Reshaping an antibody against a Listeria Knr4/Smi1-like protein

The target is a Knr4/Smi1-like domain-containing protein from Listeria, or possibly one domain of it: MTEIMDKVLNELKSKYKPDTPIELNVVDGVPCNAICEYKSASTRDDLQLLEHYLGRTIPNDYKMFLNSYNGASILATYEDGMVIKSEGLEIFDVENAIDNSKNLDLESNYIAVGIFLDDYWVVSDLDKNCICICEYGEMTELNIRFEQFVDKFMKTSRHAFWQD

The binder is an antibody Fv, which starts with these heavy and light variable domains: VH: EVQLVESGGGLVKPGGSLRLSCAASGFTFSFRKFHWVRQTPEKRLEWVATIDKRGEETYFPDSVKGRFTISRDNAKNSLYLQMNSLRAEDTAVYYCAREVRLSSDFDDTVMDVWGQGTTVTVSS VL: DIVMTQTPLSLSVTPGQPASISCKSSQRLLNSGGSDSLNWYLQKPGQSPQLLIYYVSYRASGVPDRFSGSGSGTDFTLKISRVEAEDVGVYYCMQNLQYPLTFGGGTKVEIK

Here is the predicted structure of the unmutated complex.
Amino acid sequence: MTEIMDKVLNELKSKYKPDTPIELNVVDGVPCNAICEYKSASTRDDLQLLEHYLGRTIPNDYKMFLNSYNGASILATYEDGMVIKSEGLEIFDVENAIDNSKNLDLESNYIAVGIFLDDYWVVSDLDKNCICICEYGEMTELNIRFEQFVDKFMKTSRHAFWQD
Amino acid sequence: EVQLVESGGGLVKPGGSLRLSCAASGFTFSFRKFHWVRQTPEKRLEWVATIDKRGEETYFPDSVKGRFTISRDNAKNSLYLQMNSLRAEDTAVYYCAREVRLSSDFDDTVMDVWGQGTTVTVSS
Amino acid sequence: DIVMTQTPLSLSVTPGQPASISCKSSQRLLNSGGSDSLNWYLQKPGQSPQLLIYYVSYRASGVPDRFSGSGSGTDFTLKISRVEAEDVGVYYCMQNLQYPLTFGGGTKVEIK
């Protein structure tokens, strides 16, 4: 079920409007401004391209995100009129998901769905339907789905919770 | 306000050691890579060290490799440069600088904020 | 190592007049993403270097539009359309394509 993804998409639409900086309250004491950017929804051809590449269907929560946004930048630092894109969670569009999965030489049961801080590759394990973080070629399984990962990233204001 | 403040410079004899510190404030320290850049008495700028976000990858030019060590303490928002076997040519003002990625281009990083500098003089 | 060569070494400018600084690299600075990895810094008297222009032509926050950068490949130029007293200092180009990161030798800009 994708009840969490419904909530995530509603929050992005209402609270995290594009081109509108918001202030993040962070536990360690330095407030910062963040901004989101969204690409247009996937077409049927986009989704077919991705599933053809993988030879299988993608998880429903990931498909639901792509049906709303074929790529996004979530909570990138906005400082002095500049967007620091590496400090946001990038969710790849279909073409970039395929290209990055090839560049990482991922096995066929994985798809790279995003990146954070240039080093944390967000990878979906399609067999287990869970998120892994790939860092320097090593996979760390998180035992959460894509929708839970995005929700937690937003709720923790970009805390790298997978390192806890 | 984004700030970097260097300290620990001074006068030292050749062959001596010195440890520089850089205190950061006003931004998320653990998200950023850092550099040390020095400015010689002739006003040339020379890069001397880079450290990644977690302190796991470090880089140096041949002129200081093996003598200088860069480290960071993310809990203290602090960057360090340990300088050993110092030589007269290491005399310089040492700056710390943060690195940011400012565009969607994967390789687009810059040193956007520099500290005020700390002076190291290596002399007999 | 990528050698960065700036010309001129110094420049004396009448206030309100244009200035132009050249930076040439010993090899092309084009990165895999299609951008030239060339930045410009200004060091005003008594201050640390500050970012002026990044990736050839993008002005850093707070930099007036009288500053512009251009060029590609190995040849890059910084222009000041109308030099003001506050523009005095030493200008450095810098490549961030590969280690070791290298700077140009600097161009000192003075007011006549």

The site is rich in acidic residues. One stretch of the target runs from Glu79 to Glu90 and includes the hydrophobic Met82 and Ile84, while another carries Leu117, Asp118, Asp119 and Trp121. The antibody meets them mostly with its heavy-chain loops. Numbering is sequential along each chain, rather than by an antibody scheme.

All structures and outcomes here are computed predictions, not measurements. Each round alters the running best and is compared with it, and only improvements carry forward.

Heavy Asp112 starts close to target Glu79, one negative charge beside another. Does heavy D112Y help or hurt? It hurts predicted binding. The variant cannot be placed reliably on the target, so there are no contacts to explain why removing an apparent repulsion fails here.

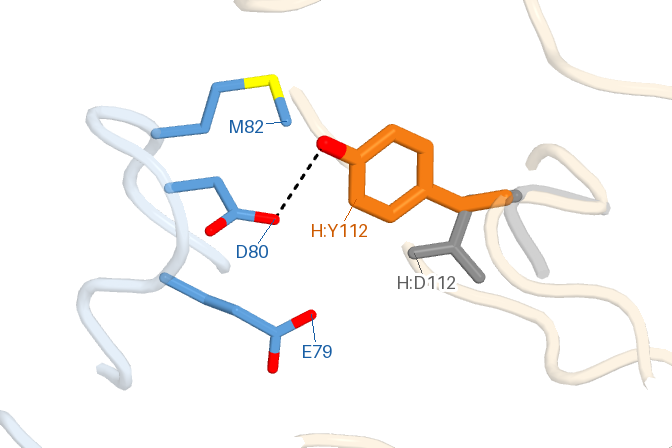
Heavy D112Y near target Glu79, Asp80 and Met82, with the old side chain gray, the new one orange and target residues blue. Dashes in these pictures mark polar contacts in a single prediction; the text follows the consensus of the predictions, so the two can differ.

Heavy Phe31, in CDR-H1, rests against target Glu87, Phe116, Leu117 and Arg158. Gain, loss or no change from heavy F31T? Essentially no change is predicted, so phenylalanine stays. Threonine keeps the Leu117 contact and hydrogen-bonds to Glu87, which, with new contacts elsewhere, may offset the missing ring.

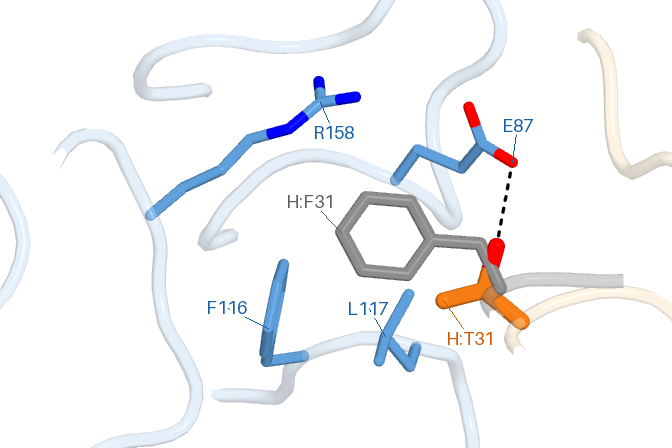
Heavy F31T with target Glu87, Phe116, Leu117 and Arg158.

Heavy Lys53 forms a salt bridge with target Asp119 and lies against Leu117, hydrogen-bonding to its backbone. Heavy Leu102 touches target Met82. Do heavy K53D and L102D together improve binding? No, predicted binding is far worse, and no dependable pose emerges. Adding two carboxylates to face an acidic surface probably causes repulsion, though the blame cannot be divided.

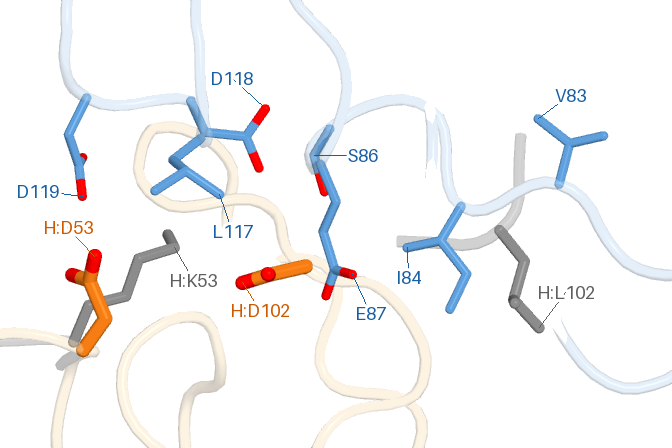
Heavy K53D and L102D, laid onto the earlier design's pose, with target Ile84, Leu117, Asp118 and Asp119.

Back at heavy Phe31, whose ring lies among target Glu87, Phe116, Leu117 and Arg158, does F31Y make a better, worse or equivalent binder? A better one in the prediction, and it becomes the running best. Tyrosine still presses against Glu87 and Leu117 and adds a hydrogen bond to the Arg158 backbone. A ring with a polar tip seems to suit this partly polar patch.

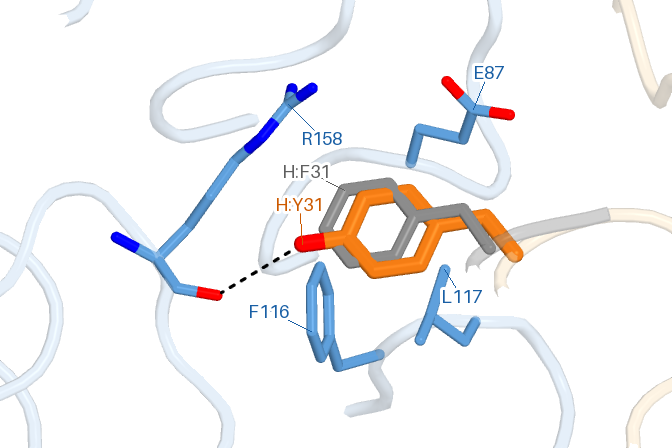
Heavy F31Y with target Glu87, Phe116, Leu117 and Arg158.

Heavy Arg32 makes salt bridges to target Glu79 and Glu87, while heavy Thr109 has no consistent partner. Could heavy R32S with T109H cost the binder some of its grip? No, the modelled grip tightens, and both changes are kept. Ser32 only grazes Glu87, but His109 hydrogen-bonds to target Asp118. Heavy Val2 also meets Glu79, and the backbone of heavy Arg101 gains a hydrogen bond to target Ser86. Better seating of CDR-H3 may outweigh the lost salt bridges, but neither change can be credited alone.

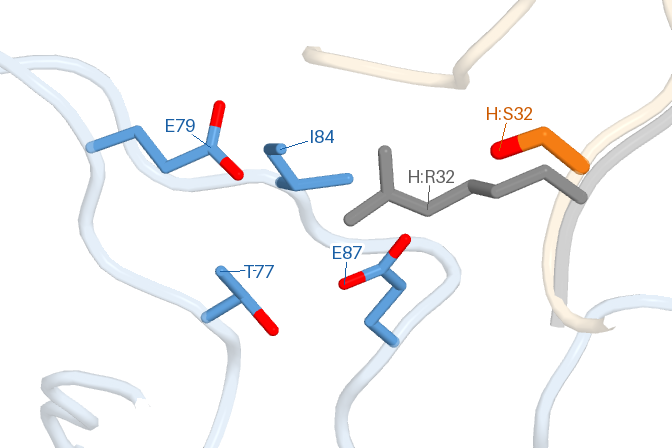
Heavy R32S with target Thr77, Glu79, Ile84 and Glu87.

Heavy Arg101, in CDR-H3, pairs its backbone with target Lys85 and Ser86 and its charge with Glu90 and Asp118. Does heavy R101Y help or hurt? It hurts badly in the prediction, leaving no trustworthy pose. Tyrosine cannot make those salt bridges, which likely anchor the loop.

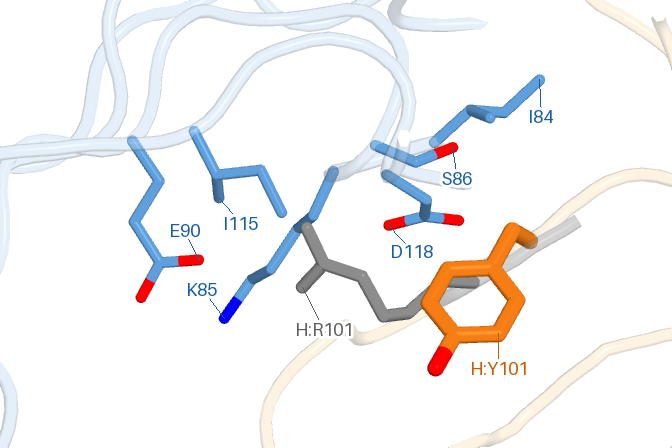
Heavy R101Y with target Lys85, Ser86, Glu90 and Asp118.

Heavy Gly26 just brushes target Val30. Is heavy G26V a gain, a loss or no change? A predicted loss. Valine hardly reaches Val30 either, although nearby contacts appear, including heavy Phe27 against target Val26. The contacts do not explain the decline.

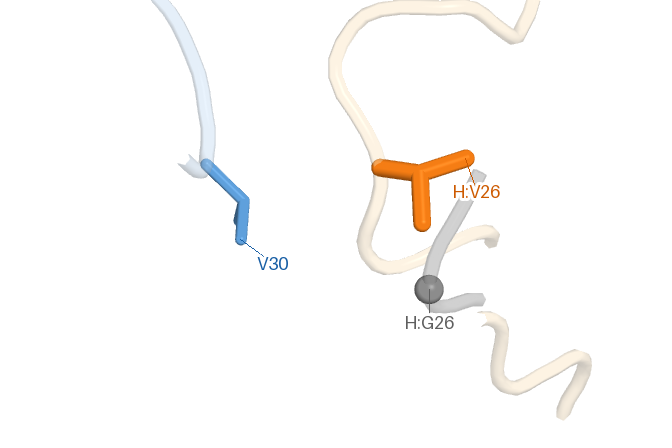
Heavy G26V with target Val30.

Heavy Tyr31 now leans on target Glu87 and Leu117. Does heavy Y31R improve binding? No, it is expected to weaken it. Arginine keeps the Leu117 contact but sits close to target Arg158. Even on an acidic target, a positive charge can apparently meet local repulsion.

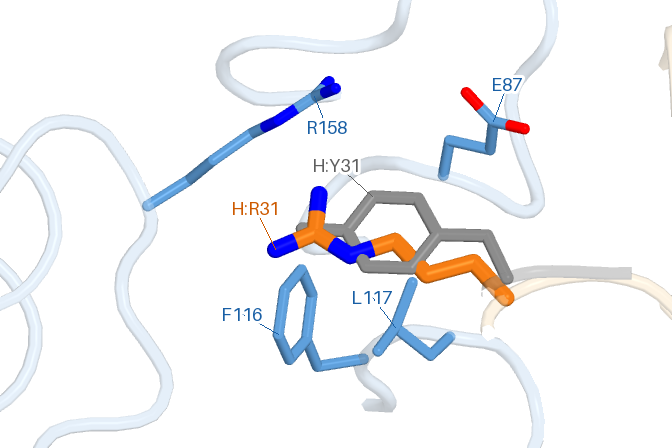
Heavy Y31R with target Glu87, Phe116, Leu117 and Arg158.

Heavy Lys33 makes no lasting contact with the target. Is the K33Y variant better, worse or equivalent? It is a far worse binder, as computed. Tyrosine only skims target Asp119, and heavy Val2 loses touch with target Glu79. That hardly explains so large a drop, but the lysine may support the loops or supply useful charge from a distance.

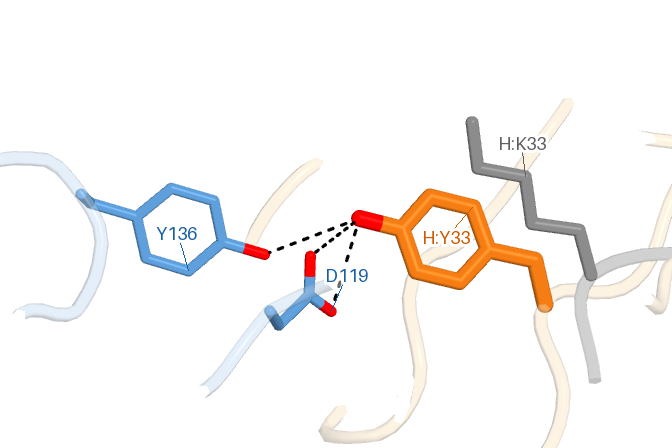
Heavy K33Y with target Asp119 and Tyr136.

Heavy Gly26 still has only its glancing contact with target Val30. Could heavy G26R loosen the grip? No, the predicted grip stays about the same, and glycine is retained. Arginine likewise just brushes Val30, apparently finding no partner for its charge.

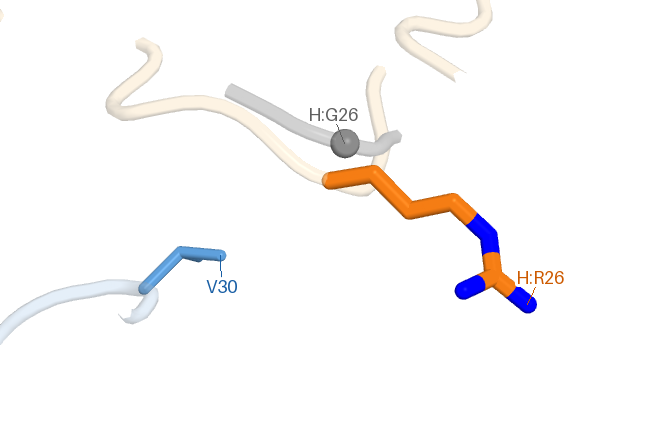
Heavy G26R with target Val30.

Heavy Tyr31 sits against target Glu87 and Leu117, and heavy Arg54 forms a salt bridge with target Glu135. Do heavy Y31D and R54S help or hurt? Together they hurt predicted binding severely, and the pose becomes uncertain. Putting an acid beside Glu87 and removing a salt bridge are both plausible causes.

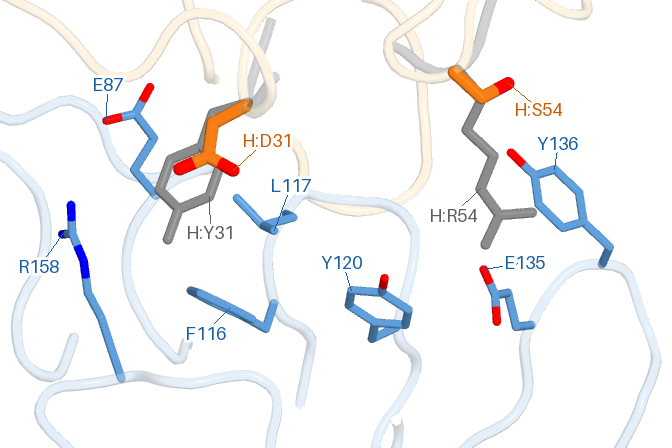
Heavy Y31D and R54S, laid onto the earlier design's pose, with target Glu87, Leu117, Glu135 and Tyr136.

Heavy Ser104 lightly touches target Lys85 and Glu90, while heavy Tyr31 covers target Glu87 and Leu117. Gain, loss or no change from heavy Y31T with S104G? A large predicted loss. Thr31 keeps only Leu117, Gly104 remains marginal, and heavy Val2 leaves target Glu79. Threonine earlier matched phenylalanine, which tyrosine beat, so position 31 probably accounts for part of this. Glycine may also make CDR-H3 too flexible.

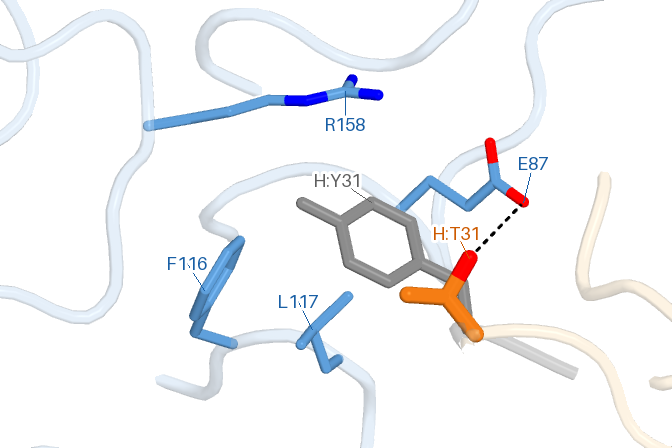
Heavy Y31T with target Glu87, Phe116, Leu117 and Arg158.

Heavy Asp112 remains beside target Glu79, but the running best now carries heavy F31Y, R32S and T109H. Does heavy D112Y improve binding in this setting? Yes, the prediction improves, and the change is kept. Tyrosine hydrogen-bonds to the Glu79 backbone and settles against target Met82 and Ile84, while heavy Arg98 gains a salt bridge to target Glu87. Trading repulsion for hydrophobic contact is the likely benefit. Since the same change hurt the starting design, its value seems to depend on one or more of the intervening changes.

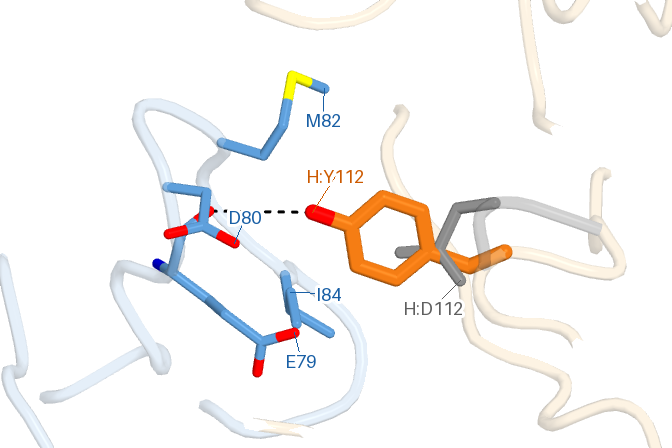
Heavy D112Y with target Glu79, Asp80, Met82 and Ile84.

Heavy Leu102 also nestles against target Met82 and Ile84. Does L102D alone give a better, worse or equivalent binder? A far worse one, by prediction. Aspartate touches Met82 but loses Ile84, and heavy Lys53 gives up its packing with target Leu117 and its salt bridge to Asp119. A charge on this hydrophobic patch is probably costly enough to disturb the neighbouring loop too.

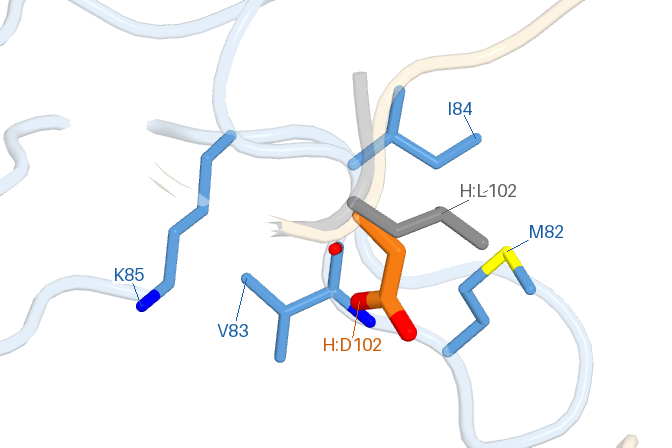
Heavy L102D with target Met82, Val83, Ile84 and Lys85.

Heavy Arg54 pairs with target Glu135, and heavy Val113 scarcely reaches target Glu79. Could heavy R54T with V113Y cost some grip? Yes, the modelled grip loosens. Tyr113 lies against Glu79 and hydrogen-bonds to it and to target Asp80, but Thr54 finds no stable partner. The lost salt bridge may outweigh the new bonds, although this round does not separate them.

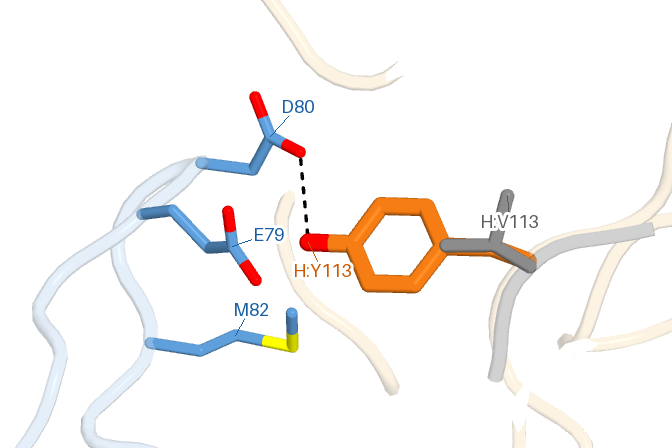
Heavy V113Y with target Glu79, Asp80 and Met82.

Heavy Phe106, in CDR-H3, contacts target Asn100 and Trp121. Gain, loss or no change from heavy F106P? A predicted gain, which carries forward. Proline keeps both contacts and adds target Phe92 and Ile115. Heavy Ser104 now hydrogen-bonds to target Lys85 and Glu90, while heavy Arg101 loses its Glu90 salt bridge. The compact ring may fit the hydrophobic patch more closely and hold the loop in a helpful shape.

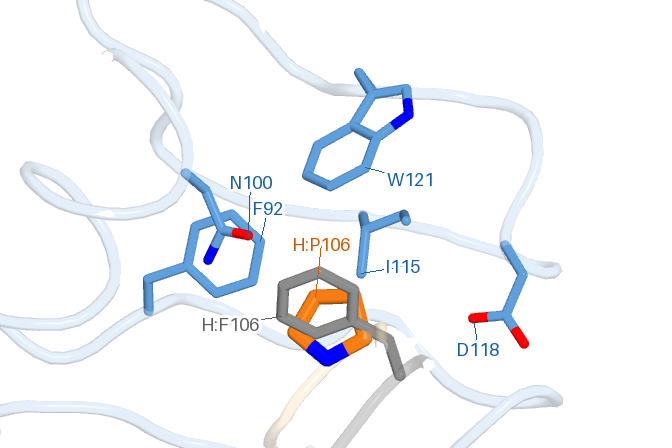
Heavy F106P with target Phe92, Asn100, Ile115 and Trp121.

The overall best design combines heavy F31Y, R32S, F106P, T109H and D112Y with an unchanged light chain. Its interface is modelled with confidence, and it is predicted to bind far better than the start.

Its sequence is: VH: EVQLVESGGGLVKPGGSLRLSCAASGFTFSYSKFHWVRQTPEKRLEWVATIDKRGEETYFPDSVKGRFTISRDNAKNSLYLQMNSLRAEDTAVYYCAREVRLSSDPDDHVMYVWGQGTTVTVSS VL: DIVMTQTPLSLSVTPGQPASISCKSSQRLLNSGGSDSLNWYLQKPGQSPQLLIYYVSYRASGVPDRFSGSGSGTDFTLKISRVEAEDVGVYYCMQNLQYPLTFGGGTKVEIK

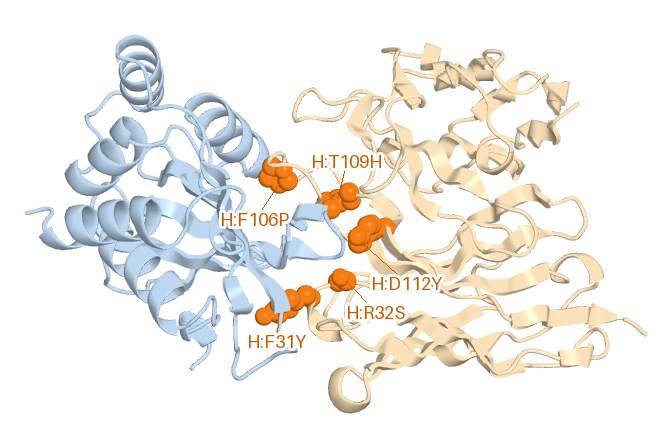
The whole final complex, with the target pale blue, the binder pale orange and side chains that differ from the start as orange spheres.

The predictions favor positive charges with specific acidic partners: heavy Lys53 with target Asp119, heavy Arg54 with target Glu135, heavy Arg98 with target Glu79 and Glu87, and heavy Arg101 with target Asp118. Of these, only Arg101 is tested alone. They also favor heavy Ser32 and His109 as a pair, so not every salt bridge needs preserving.

The target's hydrophobic patches call for uncharged side chains that fit. Target Met82 and Ile84 take heavy Leu102 and, in the later background, heavy Tyr112, with heavy Val100 and light Tyr54 and Ser61 alongside. The patch around target Trp121 prefers proline to phenylalanine at heavy 106, and tyrosine fares best at heavy 31, beside target Leu117.

The predictions argue against aspartate at heavy 102, arginine at heavy 31 near target Arg158, and tyrosine in place of heavy Arg101. They also caution against treating positions with little contact as free to vary, since both valine at heavy 26 and tyrosine at heavy 33 weaken the modelled binding.